# Antibody Fv variants against a BrnT family toxin

A leucine at the very end of the target chain marked this site on a BrnT family toxin from Alphaproteobacteria. In the starting antibody Fv, the heavy chain both packed against that leucine and hydrogen-bonded to its backbone. All structures and binding effects described here were computed predictions, and nothing was measured.

Target sequence: MTESLTHLFAGISEFGWNPPKRESNLIDHKIDFAHVRQIFDGYIFVRRSDRHGEIRYQIFGYLEGREVAVACTIRGTFCHIISARRARKDERRKYYDRL

Starting Fv: VH: EVQLVESGGGLVQPGGSLRLSCAASGFTFSIFKMNWVRQAPGKGLEWVGEIRSKPLDYTTHYAESVKGRFTISRDDSKNSLYLQMNSLKTEDTAVYYCARLKPPAIKRGKGYYESDPWGQGTTVTVSS VL: DIVMTQTPLSLSVTPGQPASISCKSSQSLVDLFGLGTLNWVLQKPGQSPQRLIYEVSNRISGVPDRFSGSGSGTDFTLKISRVEAEDVGVYYCMQNRKLITFGQGTKLEIK

Folding the sequences together gives this model.
């Protein structure tokens, strides 16, 4: 039995992150965590990506002219952003193939 | 609100040609795959073909029943989808719908996939 | 192409009674994300088709909870727990794992 994980993000209203991670992510990937919330104004696809016993999610979306992959955790209506990077070529193709 | 409006249907003789249009509004047309679906009188739904978005090189695919005779195209600057039908046969008589048929996705503030309406259709009659 | 086979092709139901429609696919409809790519579409008399259910069991916004979808792999079912007059129409299963194909349709009527 499989359910879409996309609907889990319908109620997200607040975003947070580790400030040093925000700075390094901006330098390394040219994506600012503060702007990531904009992907939720468009179409997203989600998969689960547990790590070290923690439930994590990978969100694919579109941000400022680029397809991105965002790693995060969810607590209620709060989304904690772990990392954000440009989607790989295969991930970009899958993103549009599902649209 | 999402709207799709088909036009260009009519009466045509076998062997003839006809071009259907679909005007899209209320969504970012250029990022979505678009589809044509038809329904012959008293029959079920039949997928006709698709055209993918620019990132997927506008690749098209067709049902075997129309391959080689029908061509799907789009103009993202006009939010428009087209179906060029050549060498028409009586069995092509149908109501033609354009449809987005997107996979599930959400916008912030919604818990489920929102309705993704089809157009009202345009009727093509191929008859002597 | 993935062949979709619906049964029954016609169904006549007394108001308030349940209805069940079966759809079988010639290939698994599970995609690369592990999601079932089976949809249910309703075409009411004189109207354009509209999707009711996506990803096997998820209702589109506004669809009453008396509609439920279930199944896995190649075998799927749409159930209506209590049929109402507004449910009349033709029900199609539709797969979107590969090039889209529809089942033959099931006409639901009220006795």
């Amino acid at each position: 039995m499989t359910e879409s994980l996309t609907h889990l993000f319908a109620g997200i209203s607040e975003f947070g992150w580790n400030p040093p991670k925000r700075e390094s992510n901006l330098i390394d990937h040219k994506i600012d965590f503060a702007h990531v919330r904009q992907i939720f104004d468009g179409y997203i696809f989600v998969r689960r990506s547990d790590r070290h016993g923690e439930i994590r999610y990978q969100i694919f979306g579109y941000l400022e002219g680029r397809e991105v992959a965002v790693a995060c955790t969810i607590r209620g209506t709060f989304c904690h952003i772990i990392s954000a990077r440009r989607a790989r070529k295969d991930e970009r193709r899958k993103y549009y193939d599902r649209l | 609100e999402v709207q799709l409006v088909e036009s260009g249907g009519g009466l045509v003789q076998p062997g003839g040609s006809l071009r259907l249009s679909c005007a899209a509004s209320g969504f970012t047309f250029s990022i979505f795959k678009m589809n044509w679906v038809r329904q012959a009188p008293g029959k079920g739904l039949e997928w006709v073909g698709e055209i993918r978005s620019k990132p997927l090189d506008y690749t098209t695919h067709y049902a075997e029943s129309v391959k080689g005779r029908f061509t799907i195209s789009r103009d993202d600057s006009k939010n428009s989808l087209y179906l060029q039908m050549n060498s028409l046969k009586t069995e092509d008589t149908a109501v033609y719908y354009c449809a987005r048929l997107k996979p599930p996705a959400i916008k912030r503030g919604k818990g489920y996939y929102e309705s993704d309406p089809w157009g009202q259709g345009t009727t093509v009659t191929v008859s002597s | 192409d993935i062949v979709m086979t619906q049964t029954p092709l016609s169904l006549s139901v007394t108001p308030g009674q349940p209805a069940s429609i079966s759809c079988k696919s010639s290939q698994s409809l599970v995609d690369l994300f592990g999601l079932g790519t089976l949809n249910w579409v309703l075409q009411k008399p004189g109207q354009s088709p509209q999707r009711l259910i996506y990803e096997v069991s998820n209702r589109i916004s506004g669809v009453p909870d008396r509609f439920s979808g279930s199944g896995s792999g190649t075998d799927f079912t749409l159930k209506i727990s209590r049929v109402e007059a507004e449910d009349v129409g033709v029900y199609y299963c539709m797969q979107n794992r590969k090039l889209i194909t529809f089942g033959q349709g099931t006409k639901l009527e009220i006795k």

H: and L: mark the antibody's heavy and light chains, and unprefixed residues belong to the target. Numbering is sequential along each chain. Each mutant was built on and compared with the reference, the best design up to that point.

## The CDR-H3 edge near A10

H:K110→F left the modelled interface essentially unchanged. The lysine had only grazed the helical residue A10, and the phenylalanine found no lasting partner. Although H:I31 gained packing on Y43 and H:D57 a salt bridge to R93, the mutation was not kept.

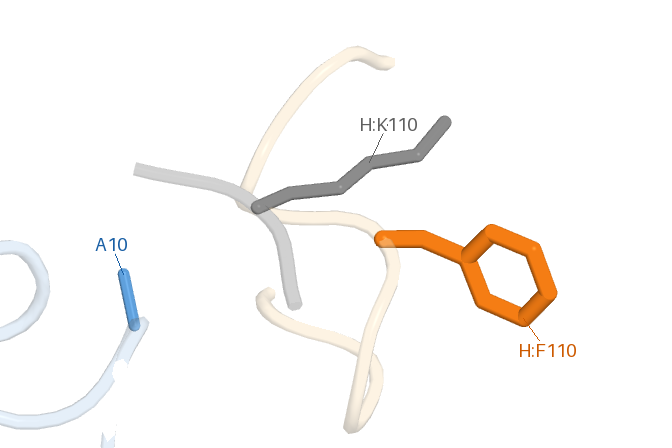
H:K110→F near A10, with the old side chain in gray, the new one in orange and the target in blue. In every panel, a dashed line is a polar contact in that particular model; a bond that most other predictions lack is treated as absent in the text.

## Heavy-chain loops at the target's C-terminus

With H:K33→W in CDR-H1, the modelled interface deteriorated sharply. The lysine's backbone had hydrogen-bonded to that of L99, whereas the mutant could not be placed reliably on the target. The bulky indole may have crowded the end of the target chain.

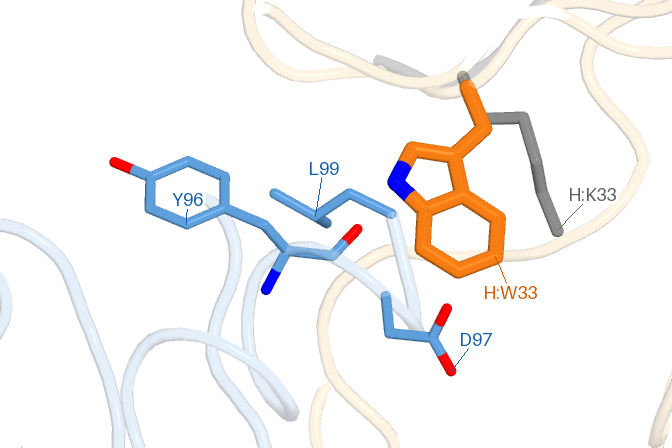
H:K33→W laid onto the reference pose, with Y96, D97 and L99.

H:K33→L made little difference to the modelled interface. The backbone bond to L99 survived, and H:I31 picked up Y43. This suggested that the position needed a side chain that fitted more than it needed a charge. The reference retained lysine.

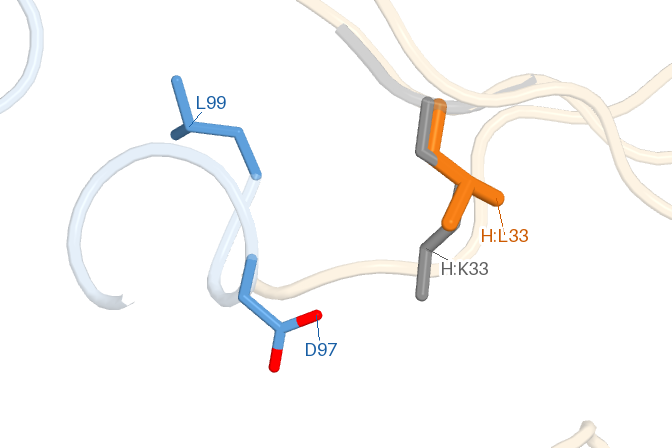
H:K33→L beside D97 and L99.

The modelled interface deteriorated after H:L56→F in CDR-H2. Leucine had rested against R93, Y96 and D97 on the C-terminal helix. The mutant gave no dependable pose, perhaps because a larger, flat ring fitted this surface less well.

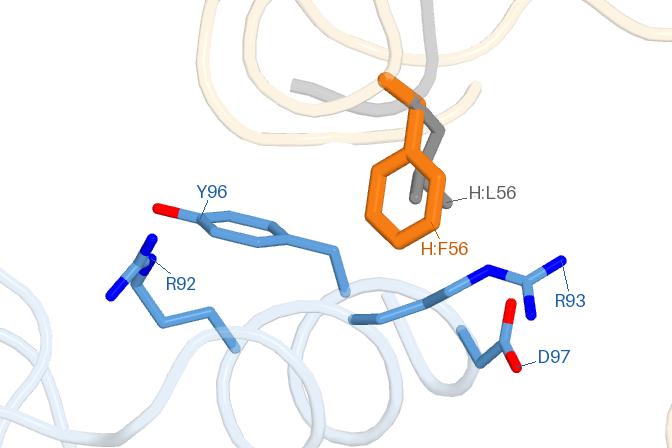
H:L56→F with R92, R93, Y96 and D97.

Combining H:K33→W with H:P103→E in CDR-H3 made the modelled interface deteriorate severely. In the reference, H:K33 bonded to L99 and H:P103 packed against F45, R98 and L99, but the mutant's placement was uncertain. Since tryptophan alone had been very damaging, the glutamate's share could not be judged.

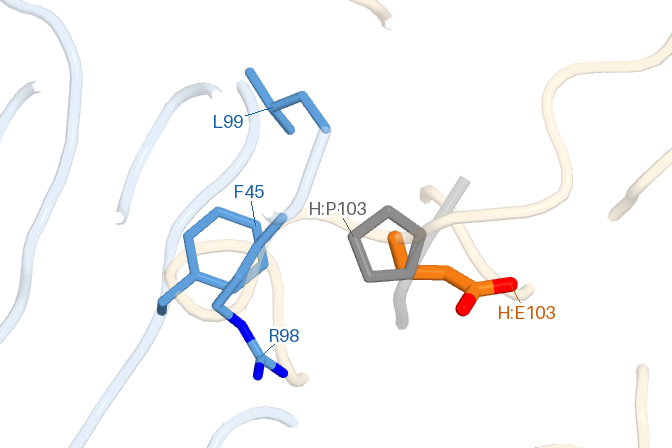
H:P103→E laid onto the reference pose, with F45, R98 and L99.

H:P55→I in CDR-H2 caused a large deterioration of the modelled interface. Proline had lain against Y96, and no trustworthy arrangement emerged with isoleucine. A β-branched side chain may have suited this bend in the loop poorly.

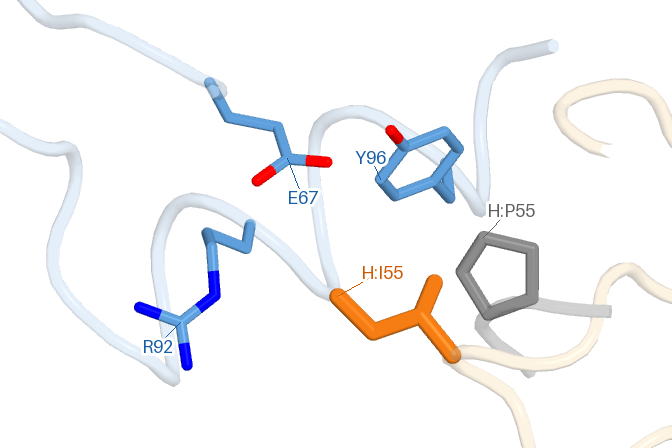
H:P55→I with E67, R92 and Y96.

## CDR-H3 and CDR-L1

When H:K107→Y was introduced in CDR-H3, the modelled interface deteriorated. Lysine had only brushed F40 and D41, yet the mutant had no well-defined pose. Such faint contacts did not explain the loss, and the starting Fv remained the reference.

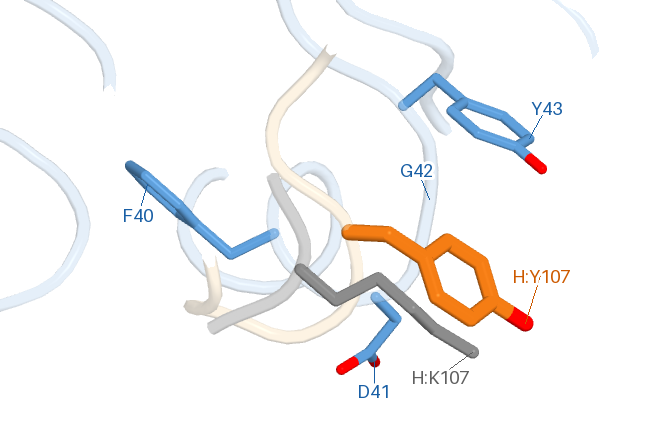
H:K107→Y beside F40, D41, G42 and Y43.

L:G36→T in CDR-L1 improved the modelled interface, and this mutant became the reference. Neither residue made steady contact with the target. Elsewhere, H:I31 gained packing on Y43 while L:E55 lost its salt bridge to R98. Threonine restricts the backbone more than glycine and might have steadied the loop, but the contacts offered no clear explanation.

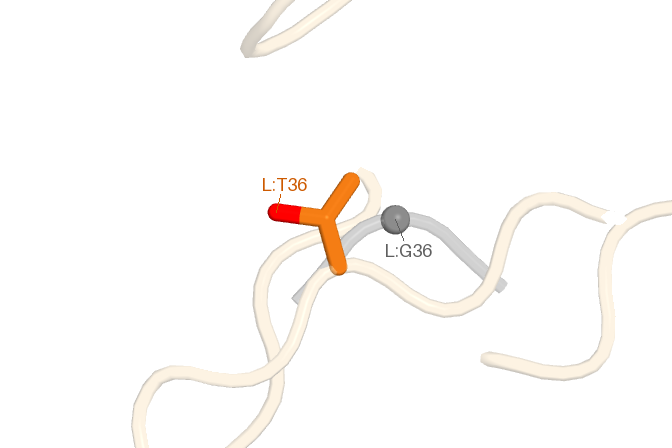
L:G36→T, with no target residue close enough to be drawn.

On this new reference, H:K107→Y again made the modelled interface deteriorate and was dropped. Tyrosine kept a faint contact with F40 but none with D41. H:I31 gained packing on L99, while the H:K33 backbone bond to L99 and the packing of L:L32 on K94 disappeared. The ring seemed to disturb the fit well beyond its own position.

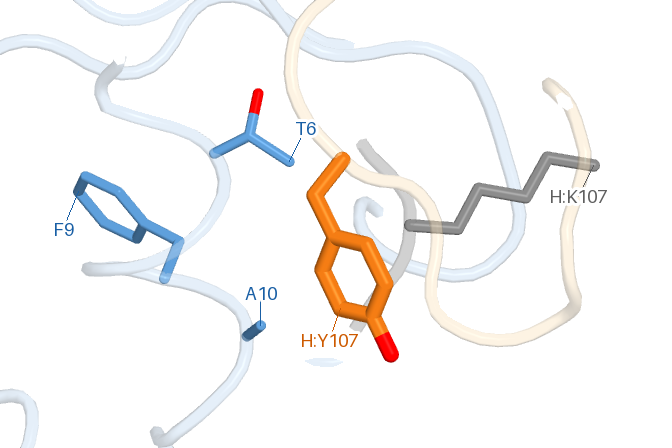
H:K107→Y with T6, F9 and A10, the reference binder laid onto the mutant's pose.

The modelled interface improved with H:G111→I in CDR-H3, which was carried forward. Glycine had made no lasting contact, whereas isoleucine packed against T6, H7 and A10, probably burying more of the N-terminal helix. The pose also shifted. H:R52 gained a hydrogen bond to the D97 backbone, and H:P103 met Y43 as H:I31 left it. H:I106 took over packing on F40 from H:R108, which also lost its potentially repulsive approach to R37.

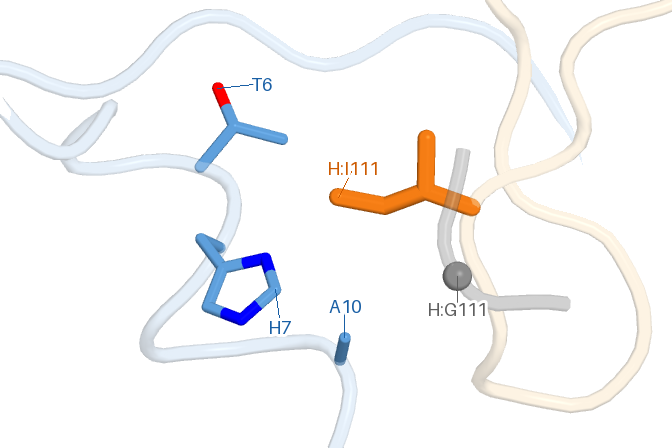
H:G111→I with T6, H7 and A10.

## Around the N- and C-terminal helices

H:R52→I in CDR-H2 led the modelled interface to deteriorate, so arginine stayed. It had held D97 through both a salt bridge and a hydrogen bond to the aspartate's backbone, while isoleucine merely packed on Y96. H:K33 took over those bonds, but acidic H:E50 now lay near D97. H:L56 also lost its packing on D97, and H:D57 its salt bridge to R93. The substitute pairing apparently could not make up for the arginine.

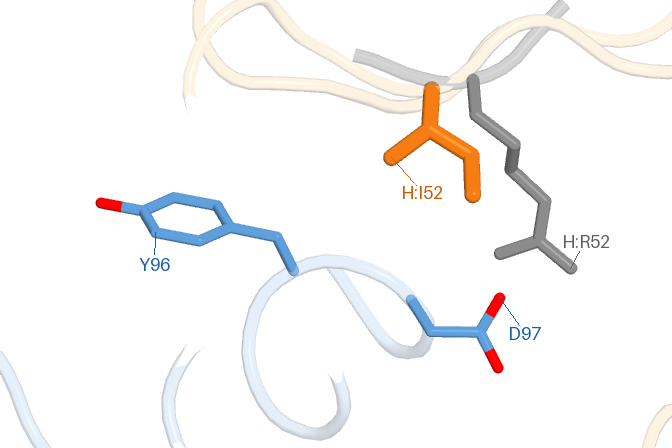
H:R52→I beside Y96 and D97.

Together, L:L32→Q and L:L35→T in CDR-L1 improved the modelled interface, and both entered the reference. L:Q32 lightly touched K94, where leucine had lacked a steady partner, and L:T35 preserved the packing on S4. H:Y113 gained a hydrogen bond to H7, and L:F33 lost contact with V46. Polar side chains plausibly suited this polar edge better than leucines, though neither mutation was tested alone.

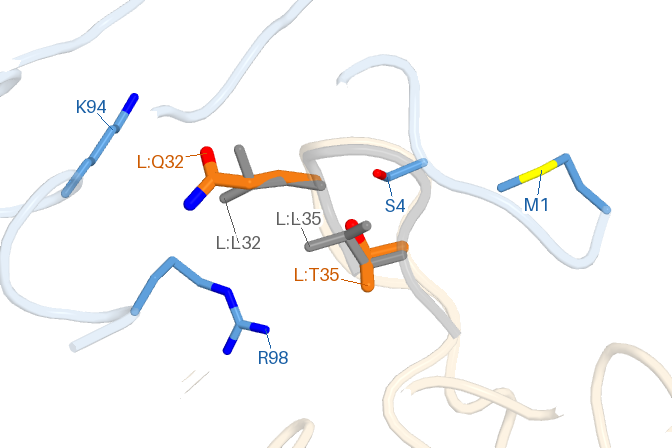
L:L32→Q and L:L35→T with M1, S4, K94 and R98.

With H:D57→N in CDR-H2 and H:P103→N in CDR-H3, the modelled interface deteriorated greatly. Neutral H:N57 lost the salt bridge to R93. H:N103 still packed on R98 and now hydrogen-bonded to its backbone, but gave up the proline's contacts with Y43 and L99. The bonds from H:K33 and H:R52 to the target backbone also vanished. H:I106 switched its backbone partner from G42 to I44 and reached F9, while H:A105 met F45. Lost charge pairing and a reseated CDR-H3 could each have contributed, and neither mutation was kept.

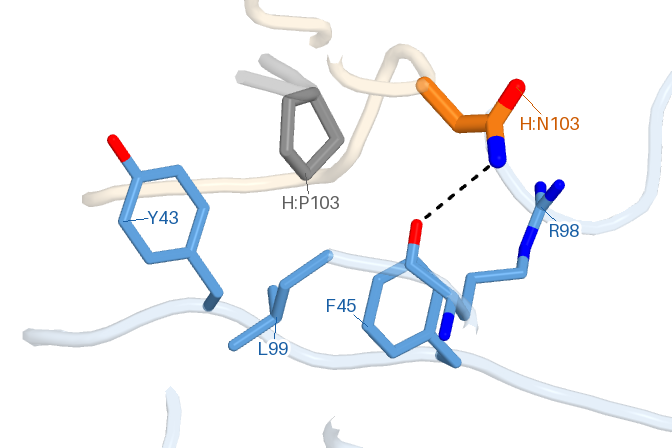
H:P103→N with Y43, F45, R98 and L99.

The pair H:P55→Q and H:I111→L left the modelled interface about level and was not adopted. Glutamine still packed on Y96 but lacked the proline's backbone hydrogen bond to R93. Leucine covered T6 and H7 without reaching A10, and H:R52 gained a bond to the Y96 backbone. Proline therefore seemed replaceable in this setting, hinting that the earlier trouble with H:P55→I lay in isoleucine's shape.

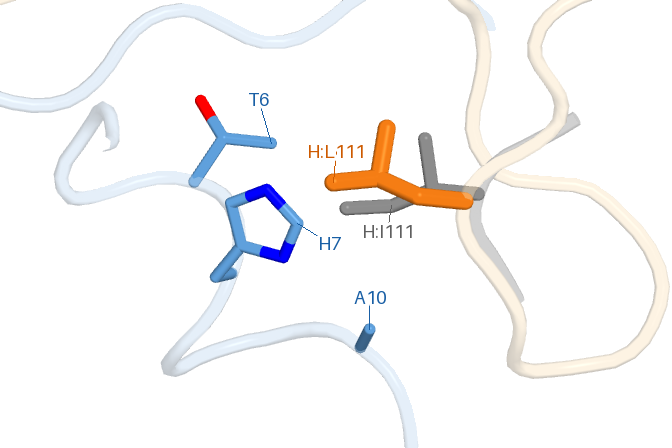
H:I111→L with T6, H7 and A10.

After L:D31→S in CDR-L1, the modelled interface held steady, and the reference kept aspartate. Serine lost the salt bridge to R98 and made no lasting contact of its own. The backbone of L:N96 hydrogen-bonded to R98 instead, which may have offset the loss.

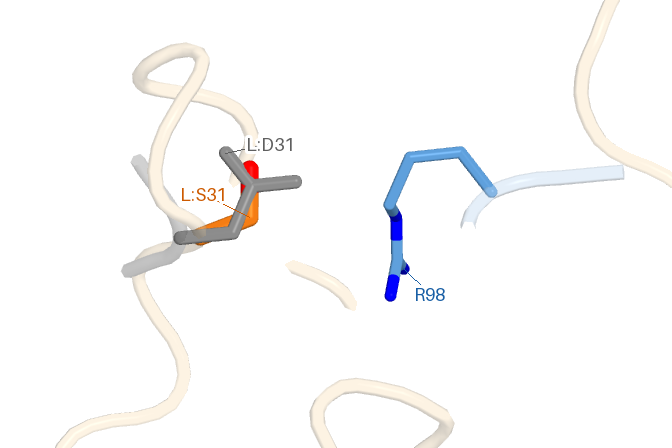
L:D31→S beside R98.

## The whole interface

The best design overall carried H:G111→I, L:L32→Q, L:L35→T and L:G36→T. Its modelled interface was greatly improved over the start and was predicted with confidence.

Final Fv: VH: EVQLVESGGGLVQPGGSLRLSCAASGFTFSIFKMNWVRQAPGKGLEWVGEIRSKPLDYTTHYAESVKGRFTISRDDSKNSLYLQMNSLKTEDTAVYYCARLKPPAIKRGKIYYESDPWGQGTTVTVSS VL: DIVMTQTPLSLSVTPGQPASISCKSSQSLVDQFGTTTLNWVLQKPGQSPQRLIYEVSNRISGVPDRFSGSGSGTDFTLKISRVEAEDVGVYYCMQNRKLITFGQGTKLEIK

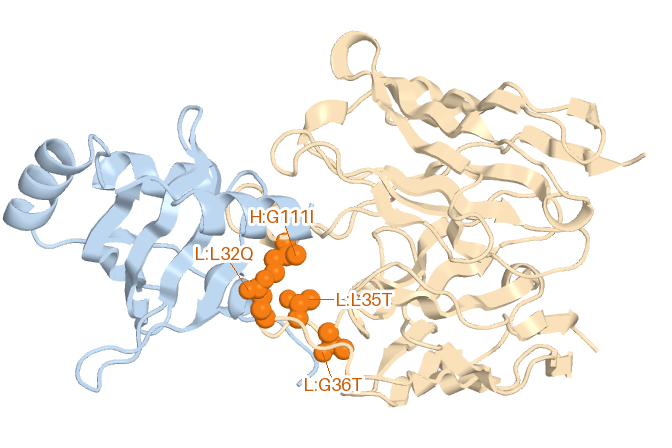
The final complex, with the target in pale blue, the binder in pale orange and side chains that differ from the start as orange spheres.

At the target's C-terminal helix, the predictions favored complementary charges beside compact packing: H:R52 on D97, H:D57 on R93, and H:P55 and H:L56 against Y96. L99 was held by H:F32, H:P103 and the backbone of H:K33, where leucine also served. Along CDR-H3, H:K102, H:P103 and H:A105 gathered around Y43, while H:I106 and H:R108 paired with the backbone of G42 and F40.

At the N-terminal helix, the predictions favored an aliphatic side chain such as H:I111. In CDR-L1 they preferred L:T36 to glycine and the polar pair L:Q32 and L:T35 to leucines, with aromatic L:F33 against F45, F60 and R98. The L:D31 salt bridge appeared dispensable.

The predictions disfavored aromatic replacements for H:K33, H:L56 and H:K107, isoleucine in place of H:R52 or H:P55, and the joint exchange of H:D57 and H:P103 for asparagine.